Researcher: The target is a SnoaL-like domain-containing protein: MTETTTRSETPAGHRLGQYVRFWNAPTEQEQLELAAAAFADGVEYRAEIGILSGTQALMDFRNQFVAHLGGAALRLRERPRVHHDRARLRWQILTEDGDGAPFATGTDVLHLDEDGRITSVTAFLDQAPEGFEPAAHH

The starting nanobody, numbered sequentially, is: QVQLVESGGGLVQPRGSLRLSCAASGFTSNMYFTSWYRQAPGKEREMVSTISNNGRYRNYSDSVKGRFTISRDNAKNTVYLHMNSLKPEDTAVYYCNALLPNGDPWGQGTQVTVSS

Here is the predicted structure of the unmutated complex.
């Protein structure tokens, strides 16, 4: 480890950076590279909107979401918290229409494997977008 | 599976009006956003307007703000695009698409032609 090592150079910190960059990556090639680096095989993303399994499902959802909003970016609201094999990220989604106000905010809890790769994500909305009501399922 | 069917396109004079419909069937409970897109010959598909499942969030591209209105009737699982003050530049095939966690449903499209 170099003397200039920062939070982003730890194994967990590096993986969390790759996770955020995955959501913000505009091209399929960048998304695939970041997903291969950050996610374990069979990664599962569990959110109020639904359950996504595998990197292709995450890419498809990410791309559809950005398209429906005419552009979007994910930014962290605070420094990630990490302990043992868990990480907590608090994020906001910004859109060009939002004039700097977040479209939504939320919290992801990540499970990490021995290599620091993400095996699962549990995502909650902290501040839902206007007009969003989670579906009631039967 | 969700299926989307567009209707209501046609030939219209400048400054005329049309209403497009996007009827959804199948497992529609997870459709959190529904959007209208359009594609003119030789151009890339572009988002026109988006509506949330309860209708309170509505977004419009700059090119249609003030002229187009999106709405929905959840009893019929249908999203509408009310187009007013139509211009020749609005000529395109109009598609609807829904945000789903596992899927990317598109309709076949409906042609809108505004005569010059």
């Amino acid at each position: 480890m170099t003397e200039t090592t920062t939070r982003s150079e730890t194994p967990a910190g590096h993986r969390l950076g790759q996770y955020v960059r995955f959501w913000n990556a505009p091209t399929e090639q960048e998304q695939l590279e970041l997903a291969a680096a950050a996610f374990a095989d069979g990664v599962e993303y569990r959110a109020e909107i639904g359950i996504l399994s595998g990197t292709q499902a995450l890419m498809d959802f990410r791309n559809q979401f950005v398209a429906h909003l005419g552009g979007a970016a994910l930014r962290l609201r605070e420094r990630p918290r990490v302990h043992h094999d868990r990480a907590r990220l608090r994020w906001q989604i910004l859109t060009e229409d939002g004039d700097g106000a977040p479209f939504a905010t939320g919290t992801d809890v990540l499970h990490l494997d021995e290599d620091g790769r993400i095996t699962s994500v549990t995502a909650f909305l902290d501040q839902a977008p206007e007009g969003f009501e989670p579906a009631a399922h039967h | 599976q969700v299926q989307l069917v567009e209707s209501g396109g046609g030939l219209v004079q400048p400054r005329g009006s049309l209403r497009l419909s996007c009827a959804a069937s199948g497992f529609t409970s997870n459709m959190y956003f529904t959007s209208w897109y359009r594609q003119a010959p030789g151009k890339e598909r572009e988002m026109v307007s988006t509506i949330s499942n309860n209708g309170r969030y509505r977004n419009y591209s700059d090119s249609v703000k003030g002229r187009f209105t999106i709405s929905r009737d959840n009893a019929k699982n249908t999203v509408y695009l009310h187009m007013n003050s139509l211009k020749p530049e609005d000529t395109a095939v109009y598609y609807c698409n829904a945000l789903l966690p596992n899927g990317d449903p598109w309709g076949q499209g409906t042609q809108v032609t505004v005569s010059s």

Modeller: All structures and binding effects here are predictions; none of these binders has been made or measured.

Researcher: What does p.Asn30Ile + p.Ser52Arg do?

Modeller: Predicted affinity decreases sharply. Binder Asn30 has no steady contact, and Ser52 only grazes target Gly131. Arginine may crowd that loop, but the mutant has no reliable pose to show it.

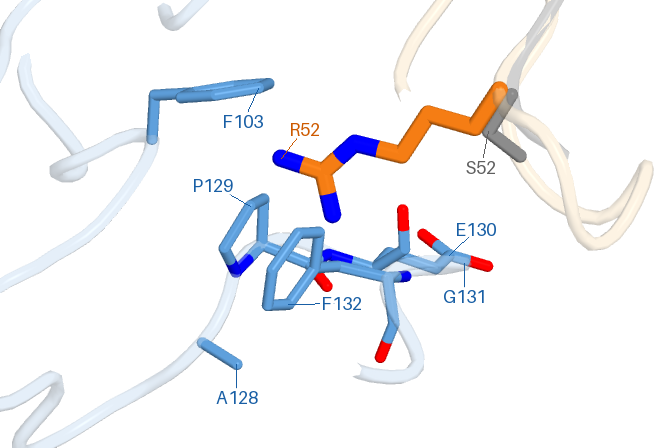
p.Ser52Arg overlaid on the parent's pose near target Pro129 and Gly131, with the old side chain gray, the new orange and target residues blue. The close-ups each come from a single predicted structure, whose polar contacts are dashed; some don't hold up in repeat predictions, and the text doesn't count them.

Researcher: And p.Ser52Thr + p.Asn97Asp?

Modeller: Predicted binding is reduced, and the pose is uncertain. Binder Asn97 hydrogen-bonds to target His68; aspartate's side chain cannot donate a hydrogen bond, which might matter.

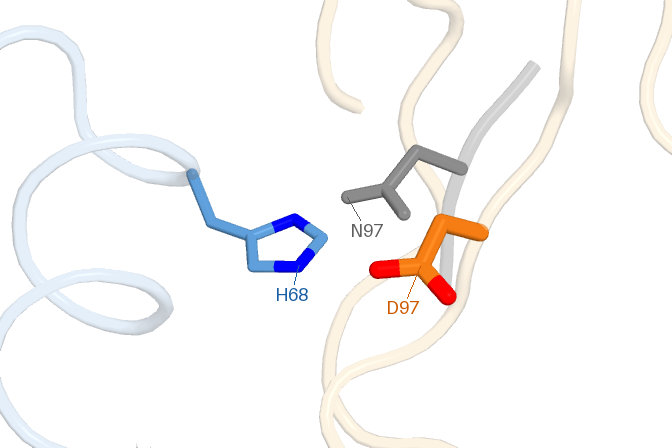
p.Asn97Asp beside target His68.

Researcher: What about p.Tyr32Ile + p.Tyr57Glu + p.Asn97Leu?

Modeller: That is expected to hurt badly. In the parent, Tyr32 rests against target Ile49 and Phe132, and Tyr57 against Leu69 and Phe103. No dependable pose emerges, but glutamate probably suits that greasy patch poorly.

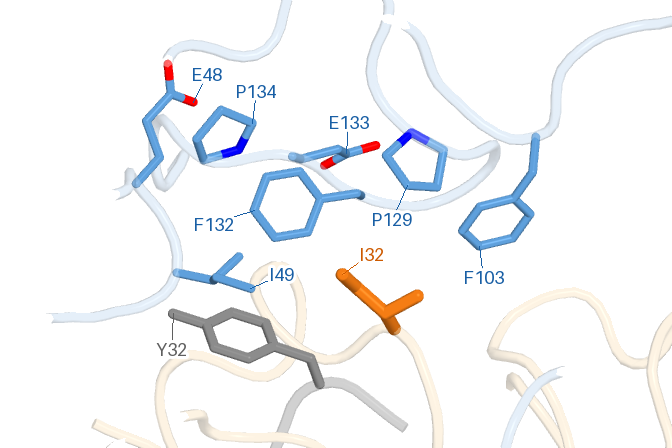
p.Tyr32Ile near target Ile49 and Phe132.

Researcher: How does p.Ser35Ile + p.Thr50Pro + p.Leu100Ile fare?

Modeller: It is far less likely to bind, by the model, and cannot be placed reliably. Binder Ser35 and Thr50 hydrogen-bond to target His68, so losing both hydroxyls is a plausible cause.

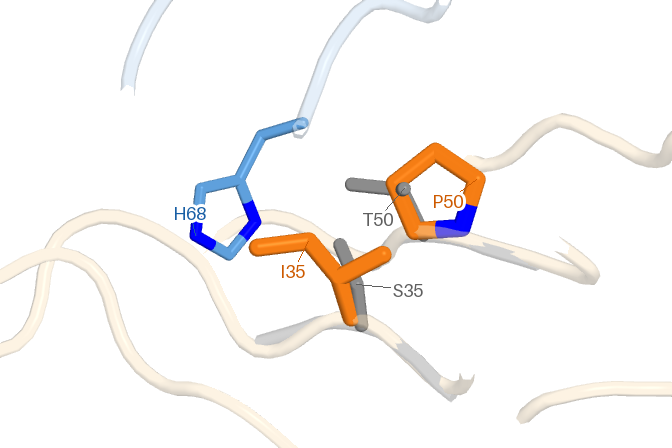
p.Ser35Ile + p.Thr50Pro overlaid on the parent's pose beside target His68.

Researcher: And p.Tyr32Leu + p.Ser52His + p.Leu100Thr?

Modeller: It is predicted to be very damaging, with no clear pose. Leucine may not replace Tyr32's broad ring against target Ile49 and Phe132, though any of these mutations could contribute.

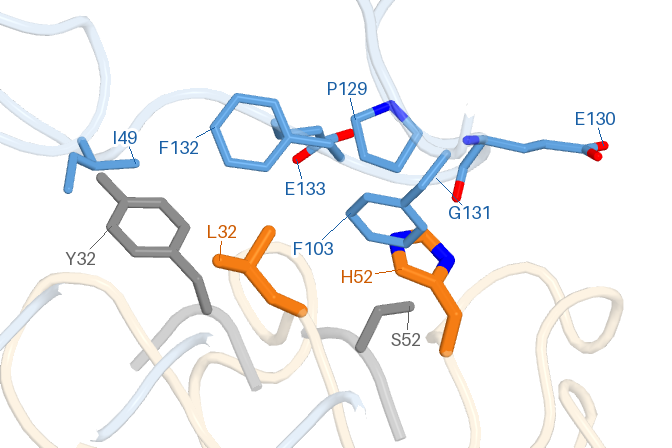
p.Tyr32Leu + p.Ser52His near target Ile49, Gly131 and Phe132.

Researcher: What does p.Leu100Gln do?

Modeller: Predicted affinity increases, making this the parent. Both side chains only brush target Phe61 and Gln64, so a polar residue may suit this CDR3 edge. Elsewhere, binder Ser35 and Tyr37 gain packing on target His68 and Ala67 respectively, while Asn97 loses its His68 bond and Asp104 its packing on Gln64.

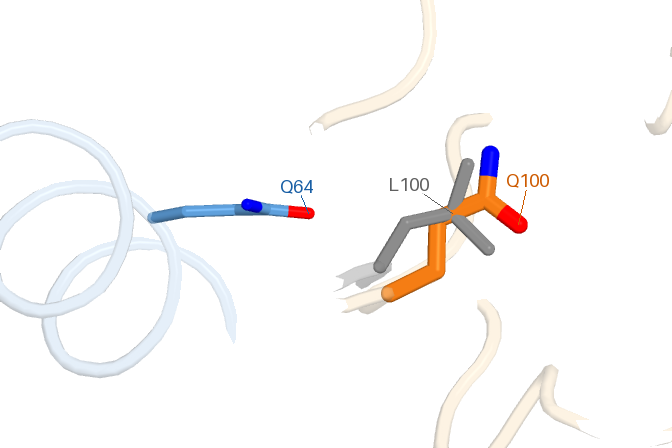
p.Leu100Gln beside target Gln64.

Researcher: What about p.Ser52Lys?

Modeller: Predicted binding is greatly reduced. Serine just reaches target Gly131; lysine may be too long for this arrangement, although its own placement is unresolved.

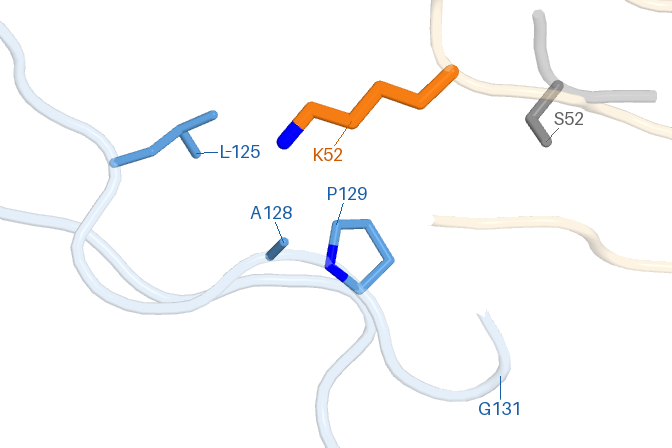
p.Ser52Lys near target Pro129 and Gly131.

Researcher: And p.Ser52Asp + p.Arg56Lys?

Modeller: The pair is expected to hurt. Asp52 skims target Gly131 and Phe132, Lys56 packs against Gly131 where arginine only grazes it, and Tyr32 gains target Pro134. These contacts don't explain the decline.

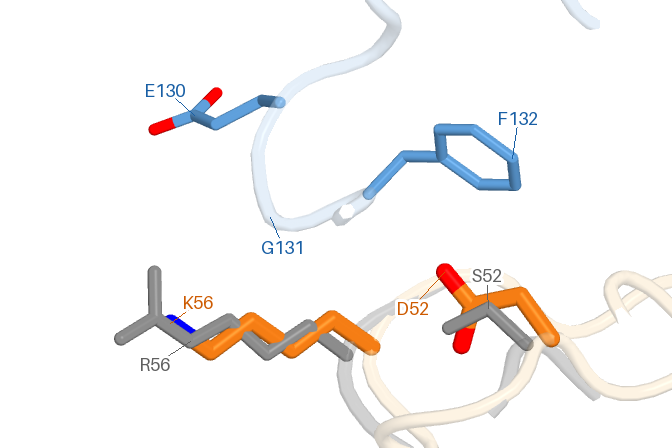
p.Ser52Asp + p.Arg56Lys near target Glu130, Gly131 and Phe132.

Researcher: How about p.Phe33Leu + p.Ser52Lys + p.Gly103Ser?

Modeller: Predicted affinity decreases. Leu33 keeps target Phe103 and adds Leu69, while binder position 103 stays marginal. Lys52 merely brushes target Ala128 and Pro129, and binder Asn54 loses its packing on Gly131, suggesting a looser hold on that loop.

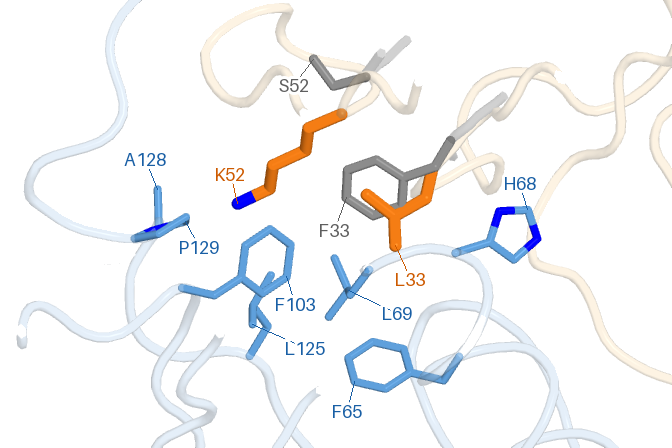
p.Phe33Leu + p.Ser52Lys near target Leu69, Phe103 and Pro129.

Researcher: And p.Phe33Leu + p.Thr34Val?

Modeller: Predicted binding is improved, and this design becomes the parent. In CDR1, position 33 shifts its packing from target Phe103 to Leu69, and Val34 lightly touches His68 where threonine has no steady contact. The aliphatic pair may fit that helix better, but neither mutation is isolated.

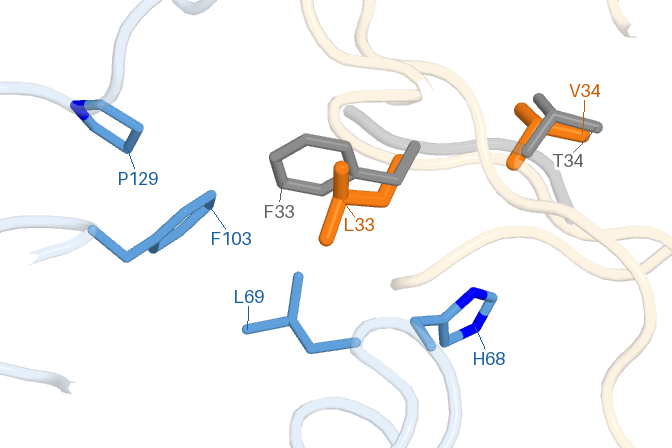
p.Phe33Leu + p.Thr34Val near target His68, Leu69 and Phe103.

Researcher: What comes of p.Tyr57Asn + p.Leu99Lys + p.Pro101Ala?

Modeller: Predicted affinity decreases steeply, leaving no trustworthy pose. The parent's Leu99 nestles among target Phe61, Gln64, Phe65 and His68, where burying a charge is probably costly. Packing by binder Tyr57 and Pro101 may suffer too.

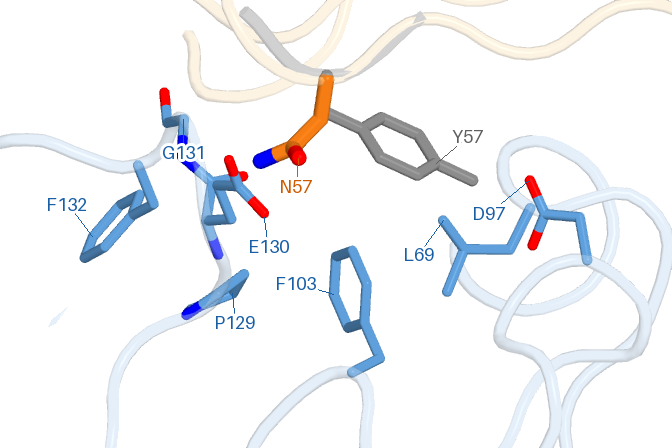
p.Tyr57Asn overlaid on the parent's pose near target Leu69 and Phe103.

Researcher: What does p.Ser52Lys do on this parent?

Modeller: It is predicted to be highly damaging. Ser52 here packs against target Gly131 and hydrogen-bonds to its backbone. Lysine trades that for packing on Pro129, apparently a poor exchange, and binder Tyr37 loses target Ala67.

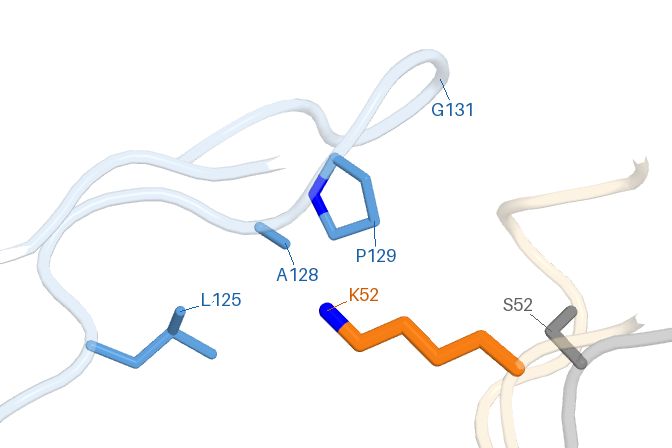
p.Ser52Lys near target Ala128, Pro129 and Gly131.

Researcher: And p.Tyr57Gly + p.Asn59Asp?

Modeller: By the model, it is much less likely to bind, and its pose is unsettled. Glycine removes the ring covering target Leu69 and Phe103, while aspartate may not preserve Asn59's hydrogen bond to Leu69's backbone.

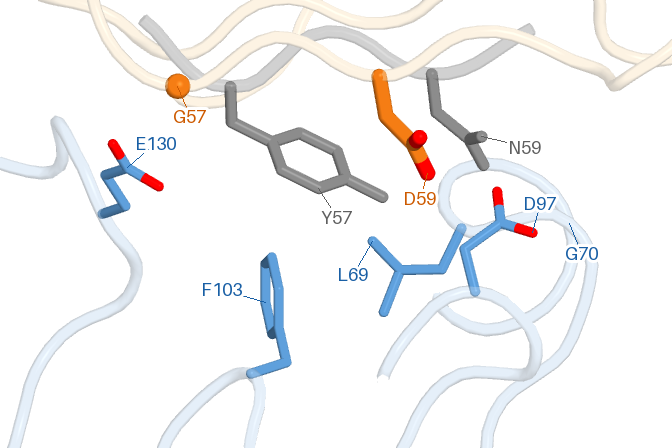
p.Tyr57Gly + p.Asn59Asp near target Leu69, Asp97 and Phe103.

Researcher: How does p.Ser35His + p.Tyr57Met + p.Asn97Leu fare?

Modeller: It is expected to hurt greatly. Small Ser35 packs against and hydrogen-bonds to target His68, so histidine may crowd it; Tyr57's ring also goes. Without a convincing pose, the cause stays open.

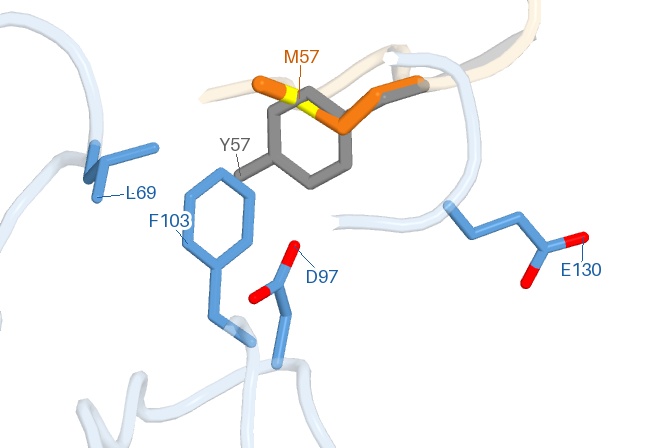
p.Tyr57Met overlaid on the parent's pose near target Leu69 and Phe103.

Researcher: What about p.Ser52Lys + p.Asn54Asp + p.Gln100Arg?

Modeller: The combination is predicted to be advantageous and becomes the parent. The pose shifts: position 52 leaves target Gly131 to pack against Phe103 and hydrogen-bond to its backbone. Asp54 gives up asparagine's contacts with target Gly131 and Glu133, only grazing Glu130, while Arg100 keeps a backbone bond to Gln64. Binder Tyr32 moves from target Phe132 to Phe103 and Leu125, Leu33 gains Phe65, and Tyr37 loses Ala67.

Since lysine alone is predicted to hurt, its companions evidently matter. Perhaps Asp54 releases the target's acidic loop, letting lysine find room.

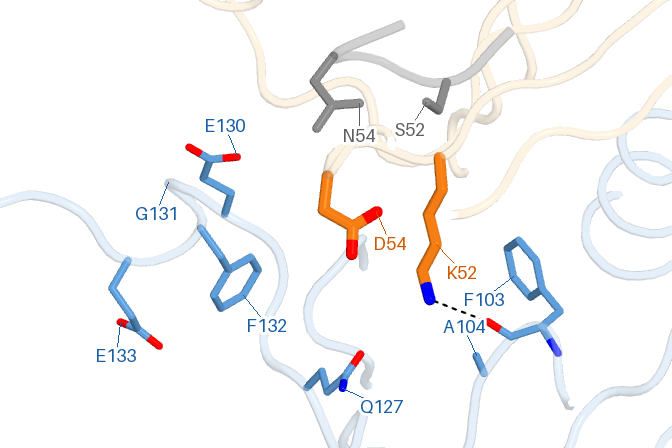
p.Ser52Lys + p.Asn54Asp near target Phe103, Glu130, Gly131 and Glu133.

Researcher: And p.Tyr57Asn + p.Arg100Tyr + p.Gly103Ile?

Modeller: Predicted binding is severely reduced, with no credible pose. Tyr57 now hydrogen-bonds to target Thr95 and lies against it and Phe103, which asparagine probably cannot match. The CDR3 mutations, both near target Gln64, may also contribute.

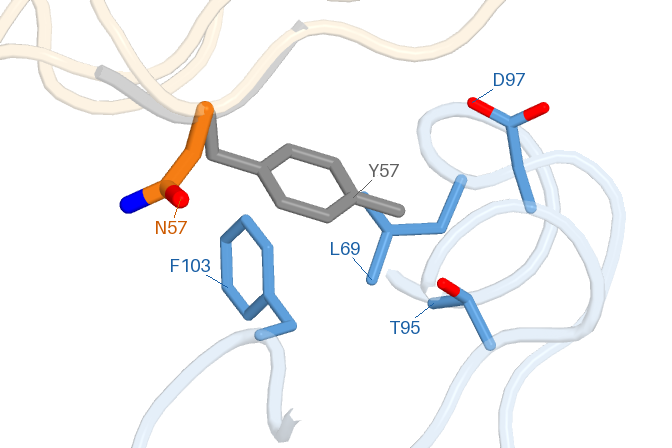
p.Tyr57Asn overlaid on the parent's pose near target Thr95 and Phe103.

Researcher: What does p.Tyr57Leu do?

Modeller: Predicted affinity decreases. Leucine retains target Phe103 but loses the packing and hydrogen bond with Thr95, suggesting that tyrosine's reach and hydroxyl matter. Elsewhere, binder Asn53 gains target Pro129, and Pro101 loses Gly50.

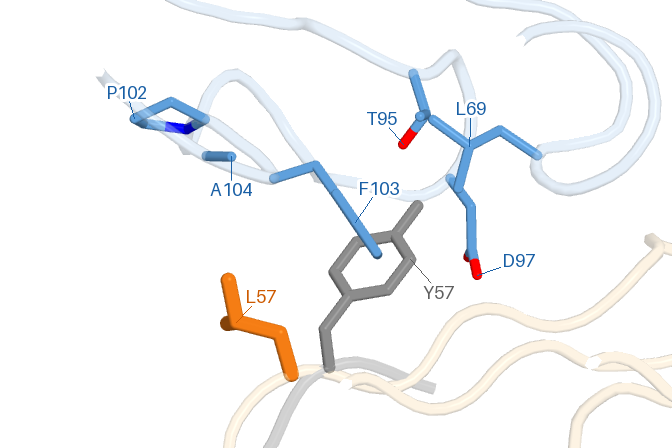
p.Tyr57Leu near target Thr95 and Phe103.

Researcher: Which design is best overall?

Modeller: The one carrying p.Phe33Leu + p.Thr34Val + p.Ser52Lys + p.Asn54Asp + p.Leu100Arg. Its predicted binding is greatly improved over the start, with moderate confidence in the interface. Its sequence is: QVQLVESGGGLVQPRGSLRLSCAASGFTSNMYLVSWYRQAPGKEREMVSTIKNDGRYRNYSDSVKGRFTISRDNAKNTVYLHMNSLKPEDTAVYYCNALRPNGDPWGQGTQVTVSS

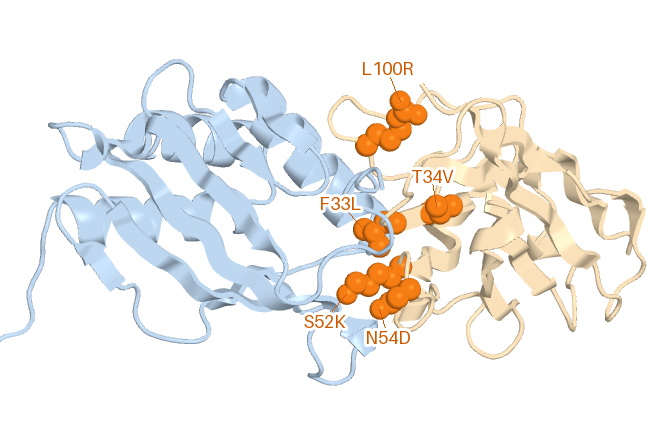
The final complex, with the target pale blue, the binder pale orange and side chains that differ from the start as orange spheres.

Researcher: What does this target want from a binder?

Modeller: The predictions favor hydrophobic packing around a hydrogen-bonded target His68. Binder Leu99 covers target Ile49, Phe61 and Phe65; Leu33 meets Phe65, Leu69 and Phe103; and Tyr32 lies against Phe103 and Leu125. The binder's hydroxyl-bearing Ser35, Tyr37 and Thr50 bond to His68, and Asn59 to Leu69's backbone. In the framework, Lys65 forms a salt bridge with target Asp97.

They also favor tyrosine at binder position 57, spanning target Thr95 and Phe103, and a long polar side chain at 100. Lys52 is favored only alongside Asp54 and Arg100, in the shifted pose. They argue against introducing that lysine alone or replacing Tyr57 and, from combined mutations only, against shrinking Tyr32, enlarging Ser35 or putting a charge at position 99.